The nanobody in this post covers a largely helical patch on an antibiotic biosynthesis monooxygenase from a Clostridiales bacterium. The helices mix exposed hydrophobic side chains with lysines and acidic residues, and a neighbouring strand offers backbone groups for hydrogen bonding. All structures and binding outcomes here are computed predictions, with no experiment behind them.

Target sequence: MLVLNVYYKVKPGKREEFYEAVAQSGVAEASRQEAGNIKYDYFRATDDPDLLLLIEHWKDQEAFDFHIQQPHFKELGSIKEEYVTDTNIMKLEG

Starting nanobody: QVQLQESGGGLVQAGGSLRLSCAASGSIRRPKNMGWYRQAPGKQREFVAISFGDVSFEAGSVKGRFTISRDNAKNTVYLQMNSLEPEDTAVYYCNVYKNKRDYWGQGTQVTVSA

The predicted pose of the binder on its target:
């Protein structure tokens, strides 16, 4: 199992606007429908109003490689460009 | 209206290295989503690496050997290929995704001899 904890640092005051854009894109729903997806969920940091966490679980590297080729993944990149100032990924294998 | 120019392909012995370049021009300026795909004879085009904003990903089959990087000032993405194997022989294509479309370069041949 491949686990990614993706920490998005968002422009000050823009976290909710960023999440709303992500929600309207449908990327979470499309990602969860991929055969290799185990988990795809967003979490707000309680102590940092500009930090949004995405937790992804994928069956294996092949499933993740398929995911990053999908239109919904690529559209997320366009949304990130507008709102996100820094991305930190903690990748774990289980 | 979008132009992608690959360079750096060629013939190399197994264990060797190559660096591919792809410059984007035309209506795309500072693309955030640039990547590399490859196609070997008789096979489907497959993912190699993507530069995705401020992070990057390499396919599992090339992880640890290939590294994608970019120079935003030149609108250029690079693929550093180390420890090349004959199985890496393919035409390598640059890719940009923008405005819900994929744009492709003409491809550059990489041939790895035993």
């Amino acid at each position: 199992m491949l686990v990614l904890n993706v920490y998005y640092k968002v422009k000050p005051g823009k976290r909710e606007e960023f999440y709303e854009a992500v929600a309207q894109s449908g990327v979470a729903e499309a990602s969860r429908q991929e055969a290799g997806n185990i988990k795809y969920d967003y979490f707000r940091a309680t102590d940092d109003p500009d930090l949004l966490l995405l937790i992804e679980h994928w069956k294996d590297q092949e499933a993740f490689d398929f995911h990053i080729q999908q239109p919904h993944f690529k559209e997320l990149g366009s949304i990130k460009e507008e709102y996100v100032t820094d991305t930190n990924i903690m990748k774990l294998e289980g | 209206q979008v132009q992608l120019q690959e360079s750096g392909g060629g013939l190399v012995q197994a264990g060797g290295s190559l660096r591919l370049s792809c410059a984007a021009s035309g209506s795309i300026r500072r693309p955030k989503n640039m990547g590399w795909y490859r196609q070997a004879p008789g096979k489907q085009r497959e993912f190699v690496a993507i530069s995705f904003g401020d992070v990057s990903f390499e396919a599992g089959s090339v992880k640890g050997r290939f590294t994608i990087s970019r120079d935003n000032a030149k609108n250029t993405v690079y693929l550093q290929m180390n420890s090349l194997e004959p199985e890496d022989t393919a035409v390598y294509y640059c890719n940009v995704y923008k405005n819900k479309r994929d744009y492709w370069g003409q491809g550059t041949q990489v041939t790895v001899s035993a």

Residues are numbered sequentially along each chain, not by an antibody scheme. Initially, CDR2 spans the helical face and the strand, CDR1 reaches target Glu81, and CDR3 meets target Lys74 and Glu75. Each round alters the incumbent, the best design so far, and is judged against it.

## Round 1: V55A and Y97M

Do V55A and Y97M improve binding to the target? No, predicted binding is far worse. In the incumbent, CDR2's Val55 rests against target Thr87 and Ile89, while CDR3's Tyr97 lies along target Lys74 and hydrogen-bonds to Glu75. The variant cannot be placed reliably, and neither substitution can be blamed alone. Both are dropped.

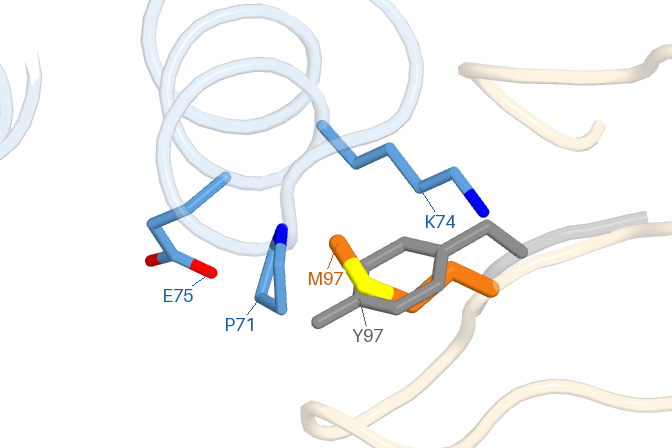
Y97M near target Pro71, Lys74 and Glu75, with the old side chain gray, the new one orange and target residues blue. In every panel, a dashed line is a polar contact in that particular model; the text goes by what most predictions agree on, which may be fewer bonds.

## Round 2: D54N

If the incumbent acquires D54N, which way does binding move? Sharply downward, the prediction says. Asp54 in CDR2 forms a salt bridge with target Lys80 and hydrogen-bonds to Thr87's backbone and side chain. Asparagine keeps the backbone bond and gains one to target Asp86, but loses the others. In this setting, that apparently costs more than easing repulsion from Asp86 returns, and Asp54 stays.

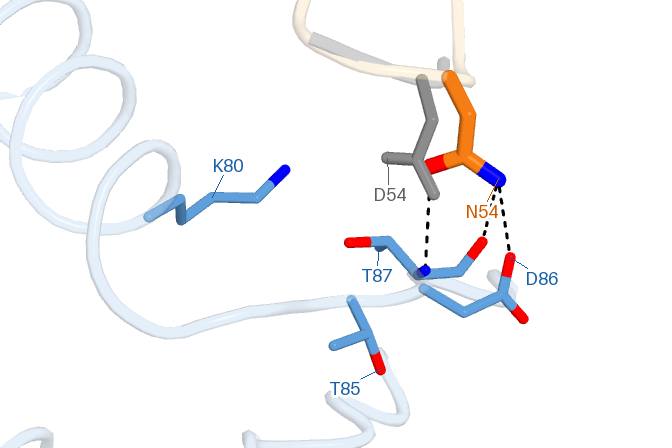
D54N beside target Lys80, Asp86 and Thr87.

## Round 3: I28G and G53A

How do I28G and G53A change affinity? They are predicted to raise it, and both carry forward. Position 28 in CDR1 has no lasting target contact either way, while Ala53 in CDR2 grazes target Gly77 and Lys80. Binder Lys32 gains a salt bridge to target Glu81, though binder Asp54 loses its packing against Thr87. Altered loop flexibility may contribute, but the credit cannot be divided.

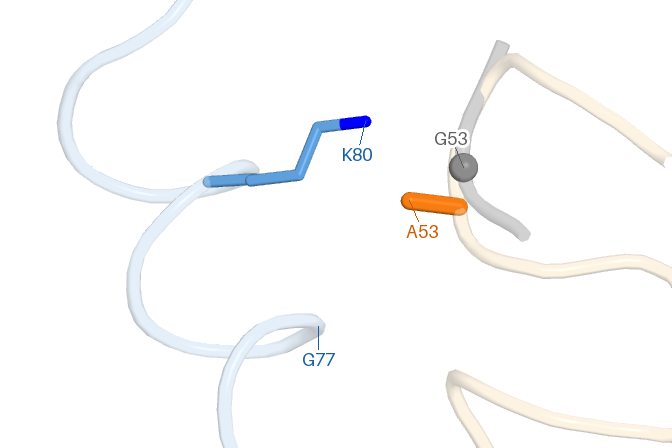
G53A beside target Gly77 and Lys80.

## Round 4: F52Y

Is this binder improved by F52Y? It appears not; modelled binding worsens greatly. Phe52 in CDR2 nestles among target Phe73, Lys74, Leu76, Gly77 and Lys80. Tyrosine hydrogen-bonds to the backbone of Phe73 and Gly77 but gives up packing against Lys74 and Leu76. Accommodating its hydroxyl may shift the ring unfavorably. The incumbent stands.

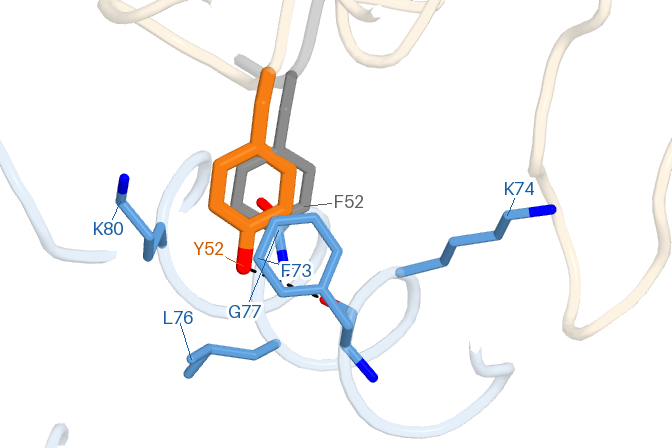
F52Y among target Phe73, Lys74, Leu76, Gly77 and Lys80.

## Round 5: V55I

What is the expected binding outcome of V55I? Probably much weaker binding, so valine stays. Binder Val55 touches both Thr87 and Ile89 on the target strand, whereas isoleucine keeps only Thr87. That a larger side chain reaches less of the target suggests a snug site with little room for an extra carbon.

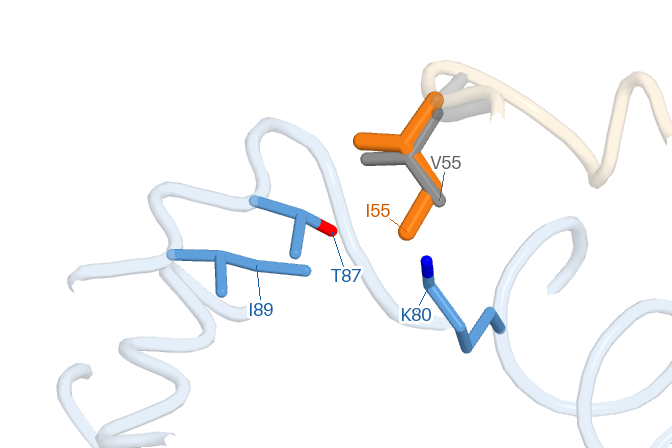
V55I near target Lys80, Thr87 and Ile89.

## Round 6: F52M and E58Q

Do F52M and E58Q, both in CDR2, improve binding? No, they make predicted binding far worse and are discarded. Met52 retains target Phe73, Leu76 and Gly77 but loses Lys74 and Lys80. Glu58 brushes target Gln61 and Asp65; glutamine brushes only Asp65. Binder Tyr37 gains a hydrogen bond to Lys74, while binder Lys32 loses its salt bridge. Either substitution could be responsible.

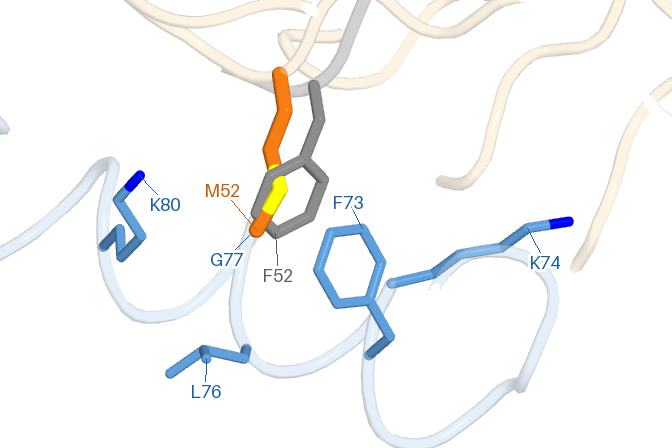
F52M among target Phe73, Lys74, Leu76, Gly77 and Lys80.

## Round 7: N95Q and K100Y

Suppose CDR3 acquires N95Q and K100Y: where does binding go? Most likely far downward, by the computation. The incumbent's Asn95 skims target Lys74, and its Lys100 pairs with target Glu75, a salt bridge tyrosine cannot make. No trustworthy complex emerges, so the new contacts and each substitution's share are unknown. Neither is kept.

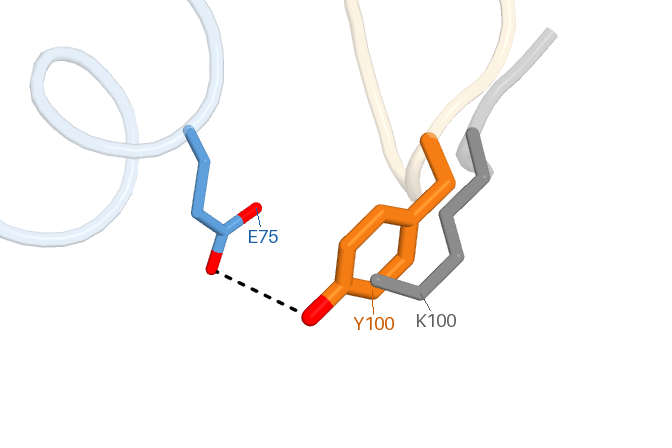
K100Y beside target Glu75.

## Round 8: D54G

How does D54G change affinity? It is expected to lower it steeply. With no side chain, binder position 54 loses its salt bridge to target Lys80 and its hydrogen bonds to Thr87, and nothing steady replaces them. Glycine may also loosen the loop. Asp54 remains.

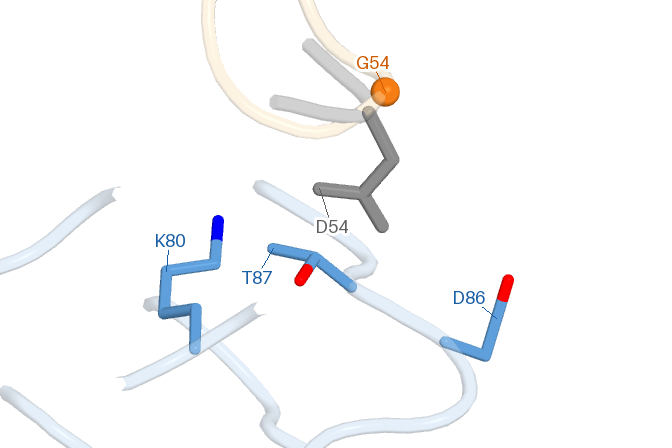
D54G near target Lys80, Asp86 and Thr87.

## Round 9: R30H

Is the binder improved by R30H? It appears not; predicted binding is about the same. Arg30 in CDR1 only grazes target Glu81, and histidine makes no persistent contact, so there seems little to lose at this stage. The incumbent keeps its arginine.

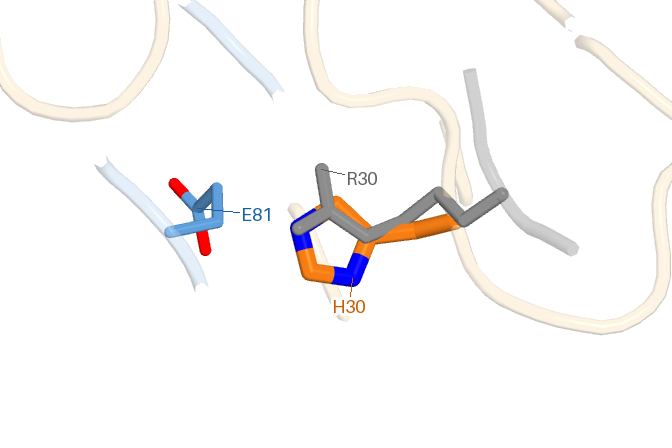
R30H near target Glu81.

## Round 10: Y97R

What should we expect from Y97R? Greatly diminished binding is predicted, and it is rejected. Binder Tyr97 lays its ring against target Lys74 and Glu75 and hydrogen-bonds to the latter. Arginine could in principle pair with Glu75, but it removes the ring and brings positive charge near Lys74. That explanation is an inference, since the variant finds no dependable binding position.

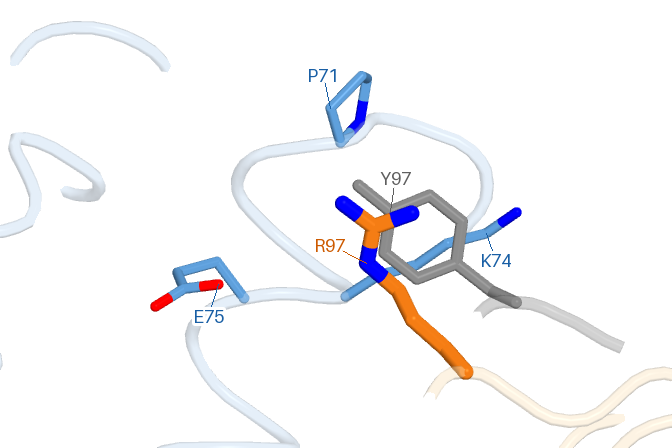
Y97R beside target Pro71, Lys74 and Glu75.

## Round 11: K32N

Does K32N improve binding? No, it makes computed binding worse, so it is set aside. Lys32 in CDR1 leans on target Glu81 and forms a salt bridge with it. Asparagine offers a hydrogen bond instead and also touches Gly77. That bond may not repay the cost of drawing a polar amide out of water.

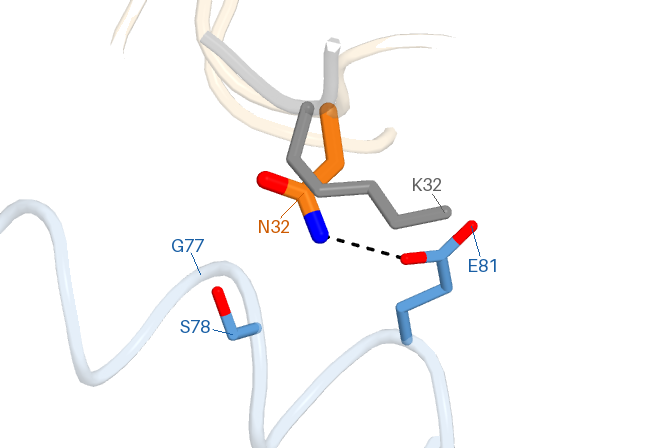
K32N beside target Gly77, Ser78 and Glu81.

## Round 12: N33L and Y97Q

Were the incumbent to acquire N33L and Y97Q, which way would binding move? A long way down, according to the prediction. Asn33 in CDR1 hydrogen-bonds to the backbone of target Lys74, which leucine's side chain cannot do, and glutamine removes binder Tyr97's ring from the same area. With no credible bound arrangement and both changed together, the cause stays uncertain. Both are dropped.

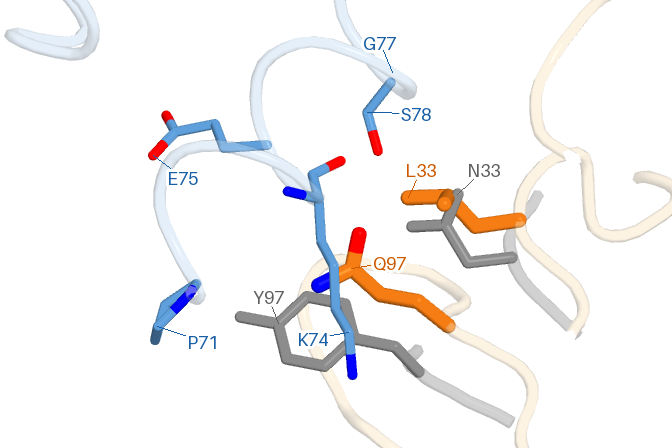
Y97Q and N33L near target Pro71, Lys74, Glu75, Gly77 and Ser78.

## Round 13: K32A

How does K32A change affinity? It raises predicted affinity, giving a new incumbent. The salt bridge to target Glu81 disappears, but Ala32 sits against Gly77, Ser78 and Glu81. Binder Tyr37 also settles against target Gln69, and binder Ala53 against Lys80. Taken with K32N, this suggests that a small nonpolar group suits this stretch of helix better than a longer polar one.

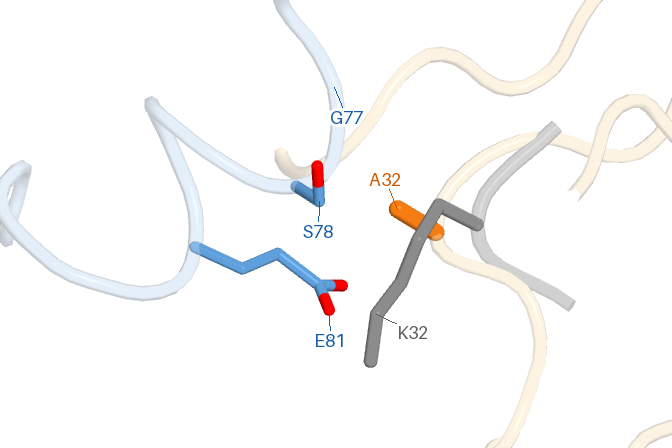
K32A beside target Gly77, Ser78 and Glu81.

## Round 14: D54F

Is the binder improved by D54F? Apparently not; modelled binding is far worse. The ring lies against target Thr85 and Asp86 but cannot reproduce aspartate's polar bonds to Lys80 and Thr87. Binder Phe52 and Ala53 both lose packing against Lys80, and Phe52 also loses target Leu76, suggesting that the bulk displaces CDR2. The incumbent holds.

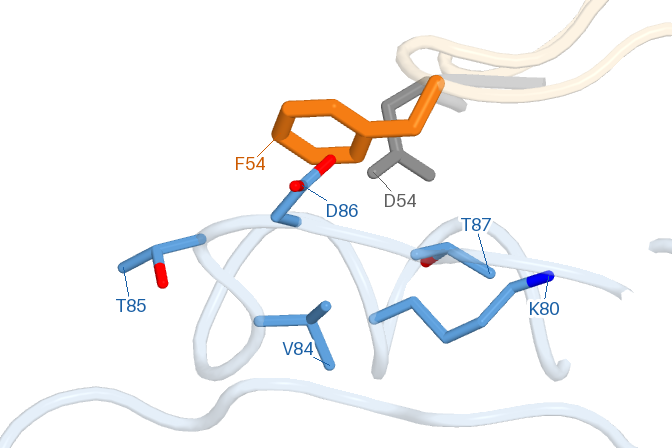
D54F among target Lys80, Thr85, Asp86 and Thr87.

## Round 15: F52S

What is the expected outcome of F52S? Probably improved binding, and serine carries forward. Binder Phe52 contacts target Phe73, Leu76, Gly77 and Lys80, whereas serine keeps only Phe73, and binder Ala32 loses Gly77. In exchange, binder Asn33 presses against target Lys74, and binder Ile50 against Ile68 and Lys74. Removing the ring may let these neighbours settle closer, as the bulkier tyrosine and methionine presumably cannot.

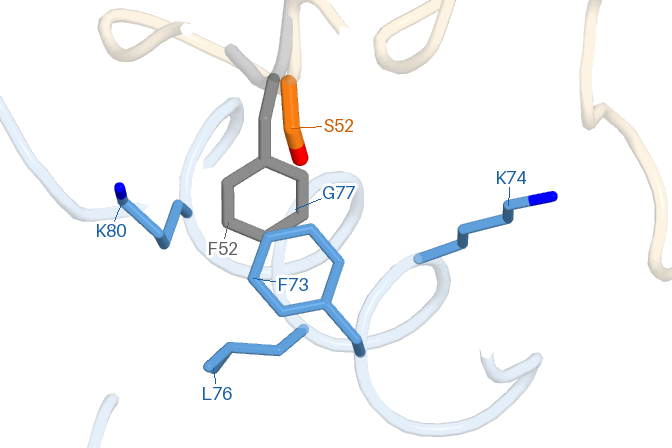
F52S among target Phe73, Lys74, Leu76, Gly77 and Lys80.

## Round 16: D54N

If this newer incumbent acquires D54N, where does binding move? Probably nowhere; the prediction stays roughly flat, and Asp54 is retained. Asparagine exchanges the bonds to target Lys80 and Thr87 for a hydrogen bond to Glu81. Binder Ala53 loses packing against Glu81, and binder Val55 against target Ile89. The contacts do not explain why this is tolerated now, unlike in round 2; perhaps the intervening substitutions allow the loop another fit.

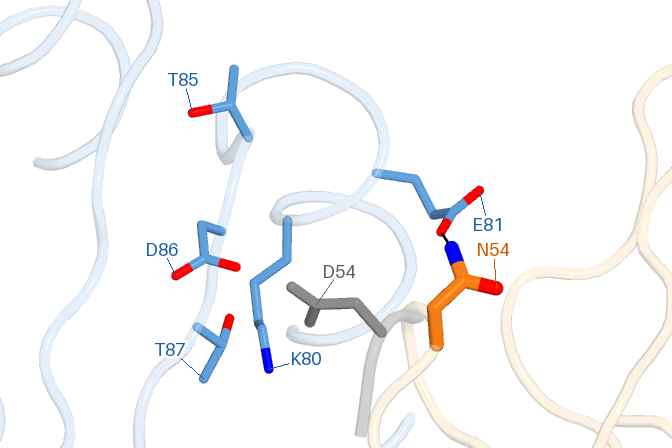
D54N near target Lys80, Glu81, Asp86 and Thr87.

## Round 17: D54I

How does D54I affect affinity? It is predicted to lower it sharply and is not kept. Isoleucine rests on target Asp86 and Thr87 without aspartate's salt bridge or hydrogen bonds, and binder Ala53 loses its packing against target Glu81. Hydrophobic contact seems a poor replacement in such polar surroundings.

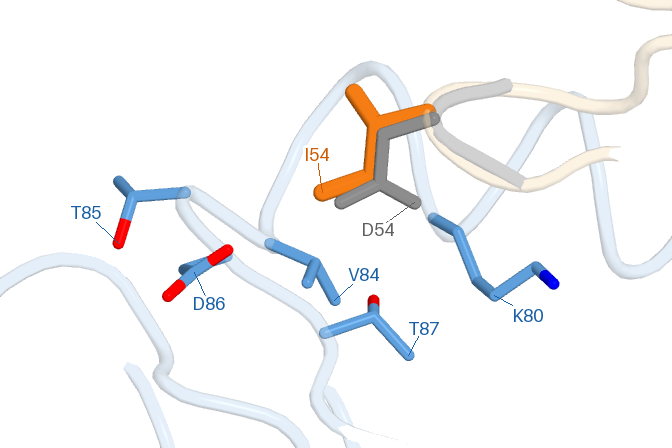
D54I among target Lys80, Thr85, Asp86 and Thr87.

## Round 18: N95R

Is the binder improved by N95R? It appears not; predicted binding falls drastically, so Asn95 stays. This CDR3 residue makes only glancing contact with target Lys74, yet the arginine variant has no reliable placement. Crowding or charge repulsion could be responsible. Crowding would also fit round 7, although N95Q is never tested alone.

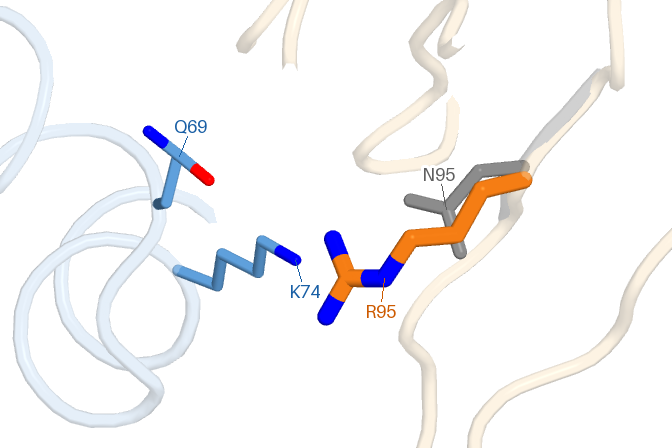
N95R laid onto the earlier design's pose, near target Gln69 and Lys74.

## What this target wants

The best design comes from round 15 and carries I28G, K32A, F52S and G53A. It is predicted to bind far better than the starting nanobody, with a confidently modelled interface.

Final sequence: QVQLQESGGGLVQAGGSLRLSCAASGSGRRPANMGWYRQAPGKQREFVAISSADVSFEAGSVKGRFTISRDNAKNTVYLQMNSLEPEDTAVYYCNVYKNKRDYWGQGTQVTVSA

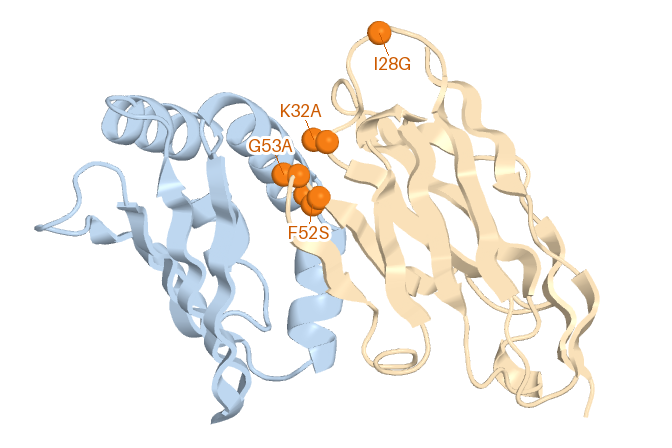
The final complex, with the target pale blue, the binder pale orange and side chains that differ from the start as orange spheres.

Along the target helix from Phe73 to Glu81, the predictions favor small binder side chains: alanine at 32 and serine at 52. Ala53 fits that pattern, though its benefit is never separated from I28G. At the target strand, they favor binder Val55 against Thr87 and Ile89, and binder Asp54 bonding to Thr87 and nearby Lys80. Asparagine at 54 is tolerated only in the final background.

Around target Lys74 and Glu75, the predictions favor keeping the binder's aromatic Tyr97 and compact Asn95, with Asn33 and Asp102 adding polar contacts to Lys74. Binder Phe47, Ile50 and Phe57 cover the hydrophobic area around target Ile68, although no round tests them.

The changes to avoid, by these predictions, are glycine or hydrophobic residues at binder position 54, isoleucine at 55, tyrosine at 52, asparagine at 32, and arginine at 95 or 97. Overall, the modelled interface favors a close fit along the helix, flanked by well-matched polar and aromatic contacts.